# Mutating a minibinder against an archaeal DsrE family protein

The binder covered a surface of the target, an archaeal DsrE family protein, where a helix lies beside the C-terminal strand. Methionines and other nonpolar side chains filled the middle of this patch, with charged residues around it.

Target sequence: MLILITEAPYGSEDAYAGFRAALMTAVNGMKTSVLFMDDGVYNLIDKQHPVDAPSNLKEIKILRGLDVEIYCMKNGLEKRGVKLPEYVKVVDNISELVLKNEVILTF

Starting minibinder, 91 residues: SRKVYWIRFGSSPNDAVVEVSSEDRESESSEARYNRILDVAAQTIVRYIAYVLRKRGYSEEEVKERVKEKVRKIIEKLPELRKYFEKYLNN

Backbone model:
Amino acid sequence: MLILITEAPYGSEDAYAGFRAALMTAVNGMKTSVLFMDDGVYNLIDKQHPVDAPSNLKEIKILRGLDVEIYCMKNGLEKRGVKLPEYVKVVDNISELVLKNEVILTF
Amino acid sequence: SRKVYWIRFGSSPNDAVVEVSSEDRESESSEARYNRILDVAAQTIVRYIAYVLRKRGYSEEEVKERVKEKVRKIIEKLPELRKYFEKYLNN
């Protein structure tokens, strides 16, 4: 299962819905990967405060505890200047992840 | 905001494909959109569990019971998501 997160943690609940979907598969021990792309890379910001913008790092920590692999698109980083946590795997394009997964959900 | 939820695979036409699309609906609240998105995600996940079990060679009756077991585990570990899965326990 591949979960694509394309929305920032602010402005809508779409990214949060994506984290909920990833949990649905991960708690059953199904292989689950999350890829952050476009504005979704802002979910990976380490130092956000409630007054600046919400962060989903707590949700990502829960997913990592369930062996969910965390990926980020390289071009999303370069355009946005986001510094990544060490555990995030950077990819140039989605092709390899798409081919490995029979089910892909986009948020 | 516009969202399209889809599943696509790059393998042969005989592999399982679950296509899920969701577009913004006129006059839909943020809460209604959130619940609809998660209803679609839950349906897709249930269909995928069933697909995997059929590929393993389980009978339709075994698939039905094993899907319910997987759904019960989701609800047990994620009780806040129960409302998206309850319908799959009654079949």

All structures and binding outcomes here were computed from models of the complex, and none was measured.

The binder's first helix lay across target Ala17, Met24, Met30, Leu105 and Phe107. Its second helix met target Val27 and Asn28, and its third reached target Arg20 and Met24. A script chose the mutations and applied them to the current lead, initially the starting design.

## Trial 1: Ile49 to Phe

With Ile49 changed to Phe, the binder was predicted to fall far behind the current lead. Ile49, in the first helix, had rested against target Met30. The variant could not be placed on the target reliably, so its contacts were unknown. An aromatic ring may simply have been too bulky for this spot.

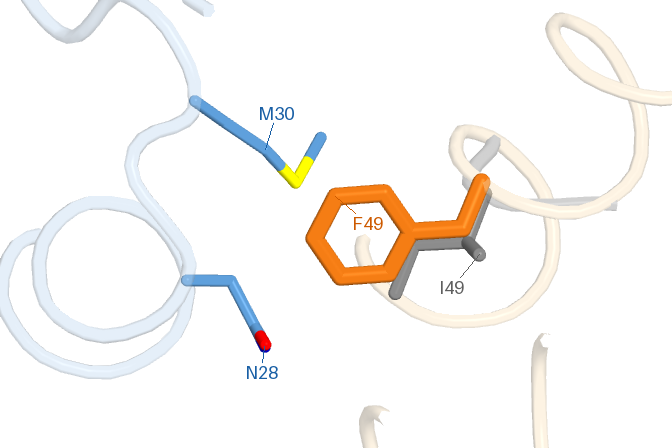
Binder Ile49 to Phe, overlaid on the earlier design's pose, with the old side chain gray, the new one orange, and target Asn28 and Met30 blue. Here and below, any dashes link polar atoms that lie close in one sampled model; a bond that most other predictions lack is treated as absent in the text.

## Trial 2: Ile74 to Thr

For the Ile74 to Thr variant, predicted affinity declined sharply. In the second helix, isoleucine had packed against target Asn28, whereas threonine hydrogen-bonded to it. Binder Lys70 meanwhile lost its packing and backbone hydrogen bond to that same asparagine. Although binder Lys77 and Tyr84 picked up contacts, the gains apparently did not repay the lost nonpolar bulk and the disturbance nearby.

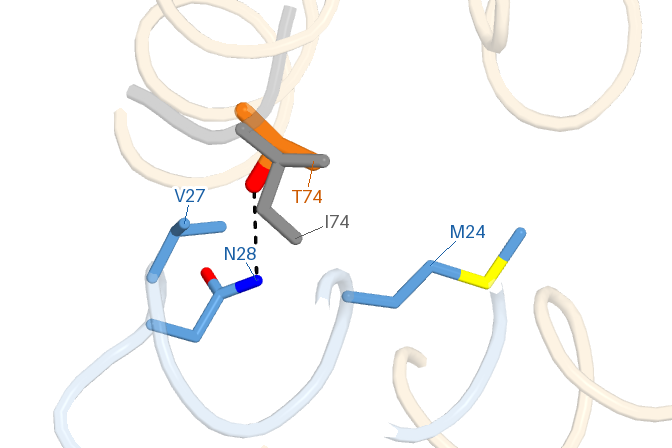
Binder Ile74 to Thr, with target Met24, Val27 and Asn28.

## Trial 3: Phe9 to Met and Leu81 to Phe

Phe9 to Met with Leu81 to Phe seemed to leave modelled affinity much lower. Binder loop position 9 only grazed target Glu102 with either side chain. In the third helix, Phe81 kept leucine's contacts with target Arg20 and Met24 and added Leu23. Binder Arg8 gained packing on target Glu102, but binder Lys70 lost its backbone bond to target Asn28. This trial alone could not divide the blame.

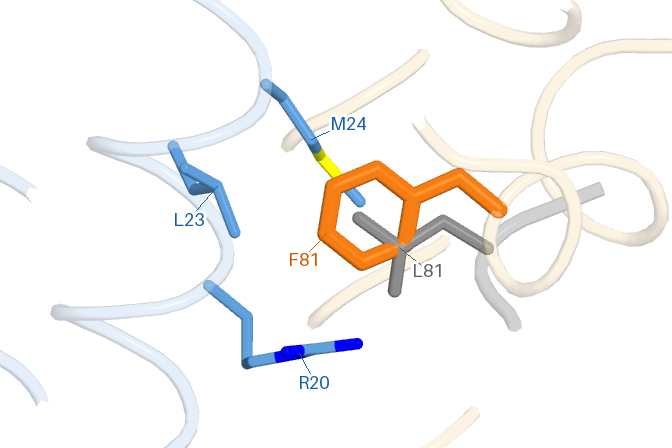
Binder Leu81 to Phe, with target Arg20, Leu23 and Met24.

## Trial 4: Lys70 to Asn

Carrying Lys70 to Asn, the binder was expected to underperform the current lead. This second-helix lysine had leaned on target Asn28 and hydrogen-bonded to it through its own backbone. Asparagine still packed and hydrogen-bonded there, but the backbone bond was gone, which suggested that the replacement bond was a poor substitute.

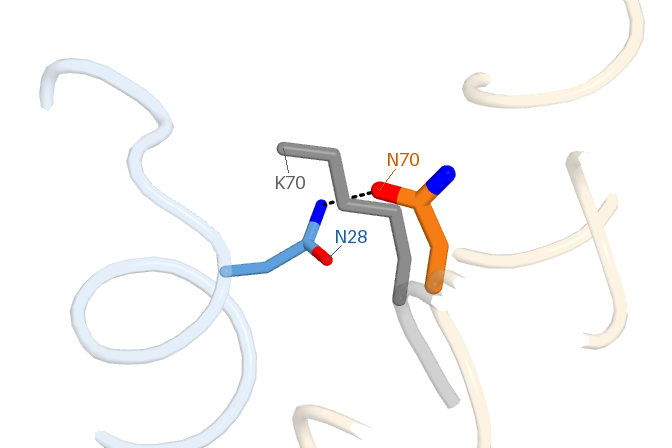
Binder Lys70 to Asn, beside target Asn28.

## Trial 5: Ala41 to Ile

Computed affinity dropped steeply for the Ala41 to Ile variant. The alanine sat on the first helix in the middle of the interface, just brushing target Ala21, Met24, Leu105 and Phe107. Such light contacts can look like room to grow, yet isoleucine gave no dependable model of the complex. Its branched side chain probably kept the helix from settling against the target.

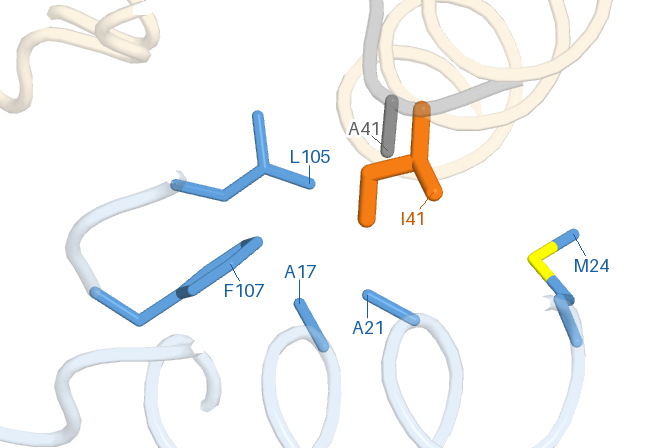
Binder Ala41 to Ile, among target Ala17, Ala21, Met24, Leu105 and Phe107.

## Trial 6: Ile74 to Phe

Ile74 to Phe appeared to leave predicted affinity far lower. The ring touched target Met24 and Val27 as well as Asn28, and binder Phe9 and Tyr84 gained packing. However, binder Lys55 lost its salt bridge to target Glu102, and binder Lys70 its backbone bond to target Asn28. Since threonine had also fared badly, position 74 seemed to suit a medium-sized nonpolar side chain.

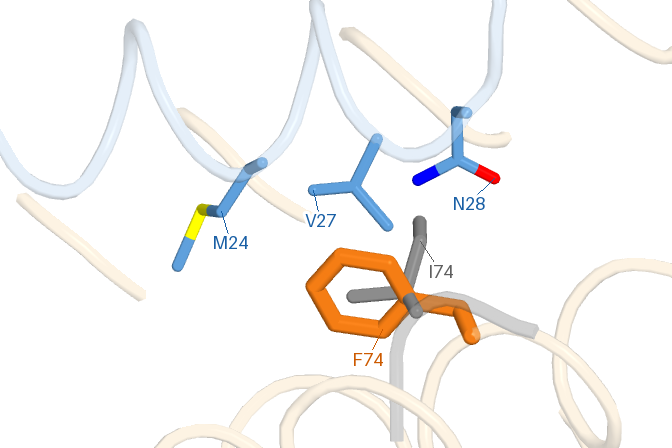
Binder Ile74 to Phe, with target Met24, Val27 and Asn28.

## Trial 7: Tyr51 to His and Lys70 to Glu

With Tyr51 to His and Lys70 to Glu included, the binder was predicted to trail the current lead. In the first helix, His51 hydrogen-bonded to target Glu102, which tyrosine had hardly reached. Binder Glu70 gave up lysine's packing and backbone bond with target Asn28. That loss echoed trial 4, though the effects of the two mutations could not be separated.

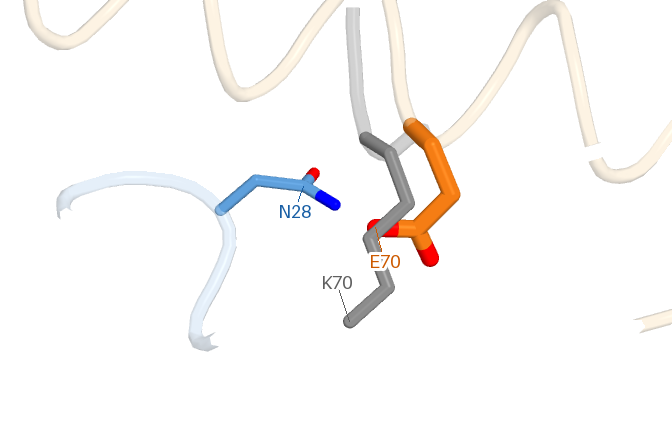
Binder Lys70 to Glu, beside target Asn28.

## Trial 8: Leu81 to Phe

For Leu81 to Phe alone, modelled affinity declined. The ring again added target Leu23 to its contacts with Arg20 and Met24, while binder Lys70 lost its hold on target Asn28. Extra bulk may have shifted how the neighbouring helix sat. The drop was smaller than in trial 3, suggesting that Phe9 to Met had added to the damage there.

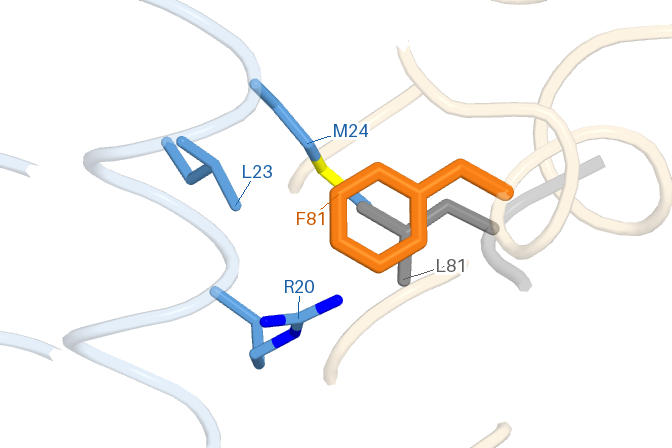
Binder Leu81 to Phe, near target Arg20, Leu23 and Met24.

## Trial 9: Ser1 to Met and Ile49 to Ala

Ser1 to Met with Ile49 to Ala seemed to leave computed affinity much lower. The binder's first residue made no stable target contact in either form. Binder Ala49 only skimmed target Asn28 and Met30, losing isoleucine's packing on the methionine, and binder Lys3, Lys70 and Leu81 also lost contacts. Shortening position 49 was the likelier cause, although it was not tested alone.

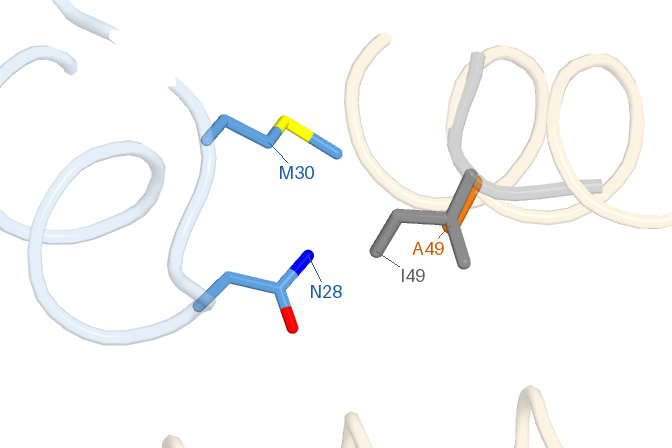
Binder Ile49 to Ala, with target Asn28 and Met30.

## Trial 10: Arg8 to Asn

With Arg8 to Asn in place, the binder was predicted to outbind the current lead. The loop arginine had made only glancing contact with target Val98 and Asn101. Asn8 formed a backbone-to-backbone hydrogen bond with target Glu102, just before the target's last strand, so asparagine may have favored a loop shape that brought the main chains together. Binder Ile74 gained packing on target Met24, while binder Tyr48 let go of target Glu102. The mutation was carried forward.

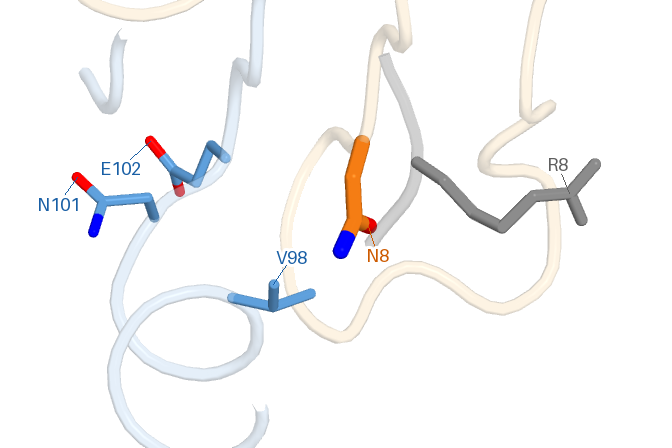
Binder Arg8 to Asn, with target Val98, Asn101 and Glu102.

## Trial 11: Ile37 to Lys

Predicted affinity fell heavily for the Ile37 to Lys variant. This first-helix isoleucine had lain against target Phe107. Lysine kept that contact and added a salt bridge to target Asp14. Farther along the helix, binder Ile45 lost target Met1, and binder Tyr48 replaced Tyr51 at target Glu102. Confining a charge beside a nonpolar ring can be costly, but the contacts did not clearly explain so large a drop.

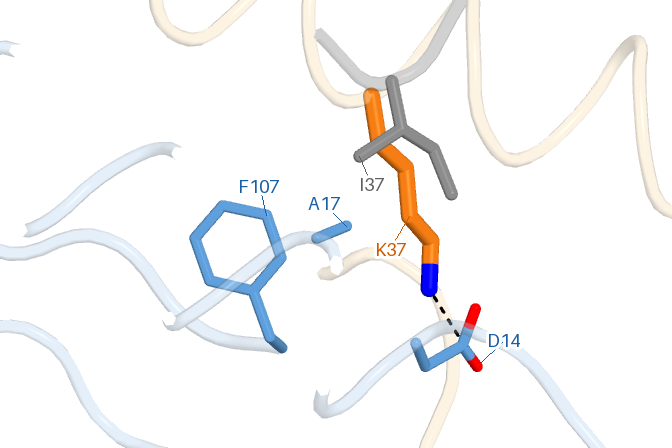
Binder Ile37 to Lys, with target Asp14, Ala17 and Phe107.

## Trial 12: Leu38 to Lys

Leu38 to Lys appeared to leave expected affinity far lower. The leucine, also in the first helix, had nestled against target Ala17 and Arg20. No trustworthy placement emerged for the variant. Lysine plausibly spoiled nonpolar packing while bringing a positive charge close to the target's arginine.

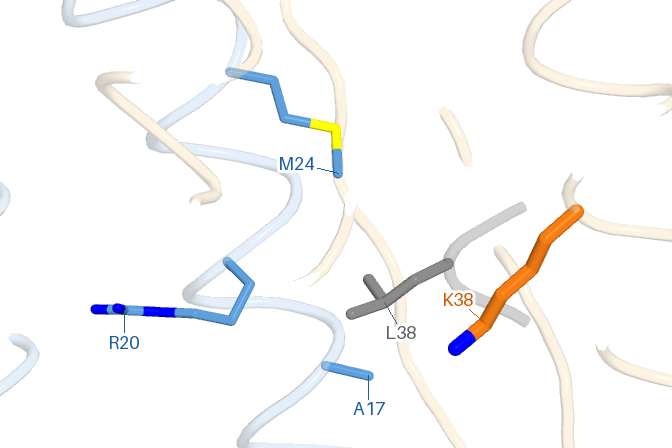
Binder Leu38 to Lys, overlaid on the earlier design's pose, with target Ala17, Arg20 and Met24.

## Trial 13: Lys77 to Phe and Glu80 to Asp

Given both Lys77 to Phe and Glu80 to Asp, the binder was expected to outbind the current lead. In the second helix, Phe77 packed against target Val27 as lysine had. In the third, Asp80 preserved the salt bridge to target Arg20, although binder Leu38 lost contact with that arginine. A ring may have suited the nonpolar valine better, or the shorter acid may have steadied the bridge, but neither was tested separately. Both were carried forward.

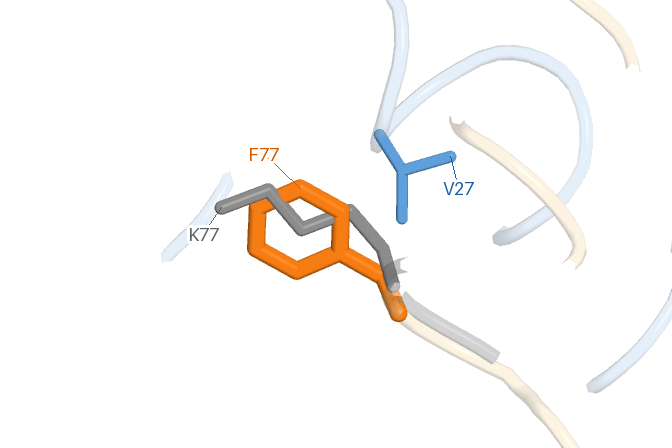
Binder Lys77 to Phe, beside target Val27.

## Trial 14: Val4 to Thr and Val52 to Lys

For the variant with Val4 to Thr and Val52 to Lys, computed affinity held roughly steady. In the binder's first strand, Thr4 still bonded through its backbone to target Thr106 but lost the pairing between main chains. In the first helix, Lys52 traded packing on target Met30 for a salt bridge to target Glu102. Gains and losses may have cancelled, and neither mutation was kept.

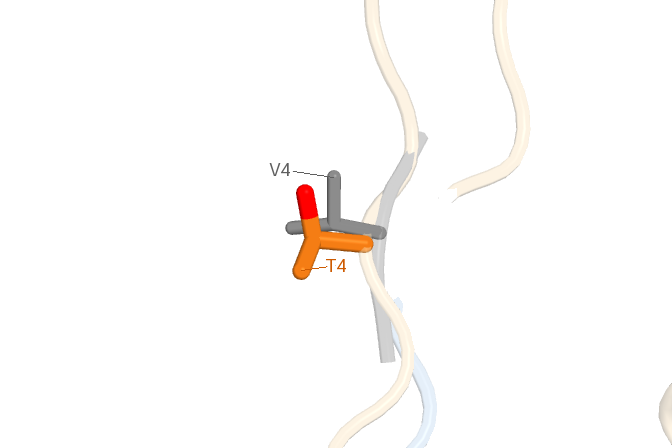
Binder Val4 to Thr, with no target residue near enough to draw.

## Trial 15: Ser21 to Gln and Ile37 to Arg

Ser21 to Gln with Ile37 to Arg seemed to leave predicted affinity about where it was. Binder loop position 21 had no lasting target contact either way. Like lysine in trial 11, Arg37 touched target Phe107 and formed a salt bridge to target Asp14, but it also hydrogen-bonded to the backbone of target Thr106. That bond may have helped accommodate the charge, though the lead had also changed since then. Neither mutation was kept.

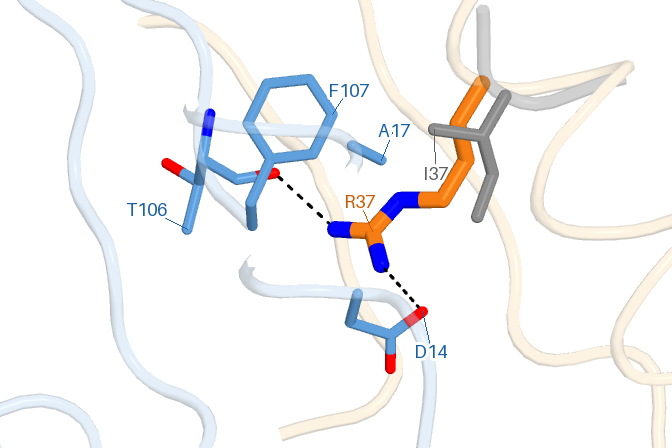
Binder Ile37 to Arg, with target Asp14, Ala17, Thr106 and Phe107.

## Trial 16: Lys70 to Ala

With Lys70 to Ala included, the binder was predicted to track the current lead closely. Alanine lost the packing on target Asn28 but retained the backbone hydrogen bond. Asparagine and glutamate had both lost that bond on an earlier lead, so it probably mattered more than lysine's length or charge. The mutation was not kept.

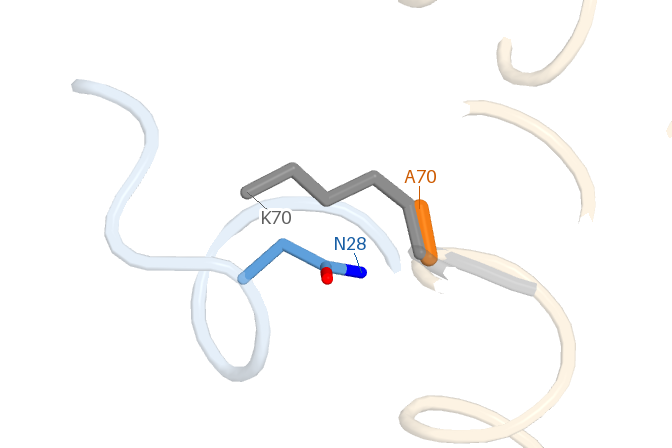
Binder Lys70 to Ala, beside target Asn28.

## The final design and what the target wants

The best design carried Arg8 to Asn, Lys77 to Phe and Glu80 to Asp. Its interface was modelled with confidence, and it was predicted to bind far better than the starting design.

Final sequence: SRKVYWINFGSSPNDAVVEVSSEDRESESSEARYNRILDVAAQTIVRYIAYVLRKRGYSEEEVKERVKEKVRKIIEFLPDLRKYFEKYLNN

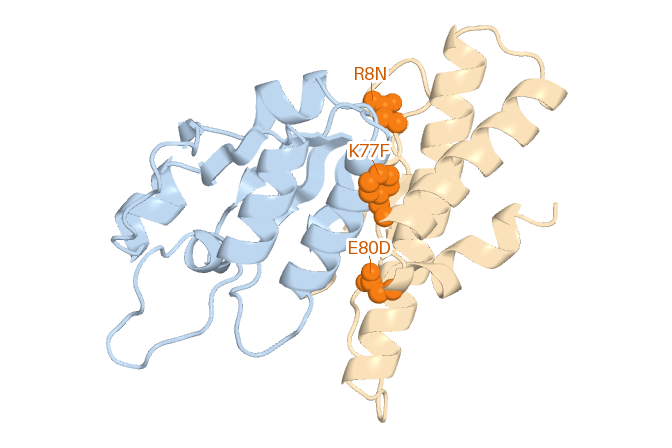
The final complex, with the target pale blue, the binder pale orange, and side chains that differ from the start as orange spheres.

The predictions favored a closely fitted, nonpolar face on the binder's first helix: Leu38 on target Ala17, a small Ala41 by target Met24, and Ile49 on target Met30. On the other helices they favored medium-sized aliphatic residues, Ile74 and Leu81, around target Met24. Binder Phe77 on target Val27 and binder Asp80 opposite target Arg20 were favored as a pair.

Main-chain hydrogen bonds also seemed to count. In the final model, binder Val4, Trp6 and Asn8 paired with target Thr106, Ile104 and Glu102. Binder position 70 accepted lysine or alanine, both of which kept its backbone bond to target Asn28.

The predictions argued against extra bulk at binder positions 41, 49, 74 and 81, a small polar residue at 74, lysine at 37 or 38, and probably a shortened side chain at 49. Position 37 did best with isoleucine, with arginine apparently a comparable alternative. Added contacts often accompanied weaker predicted binding, so the models favored side chains that preserved the fit of the whole interface.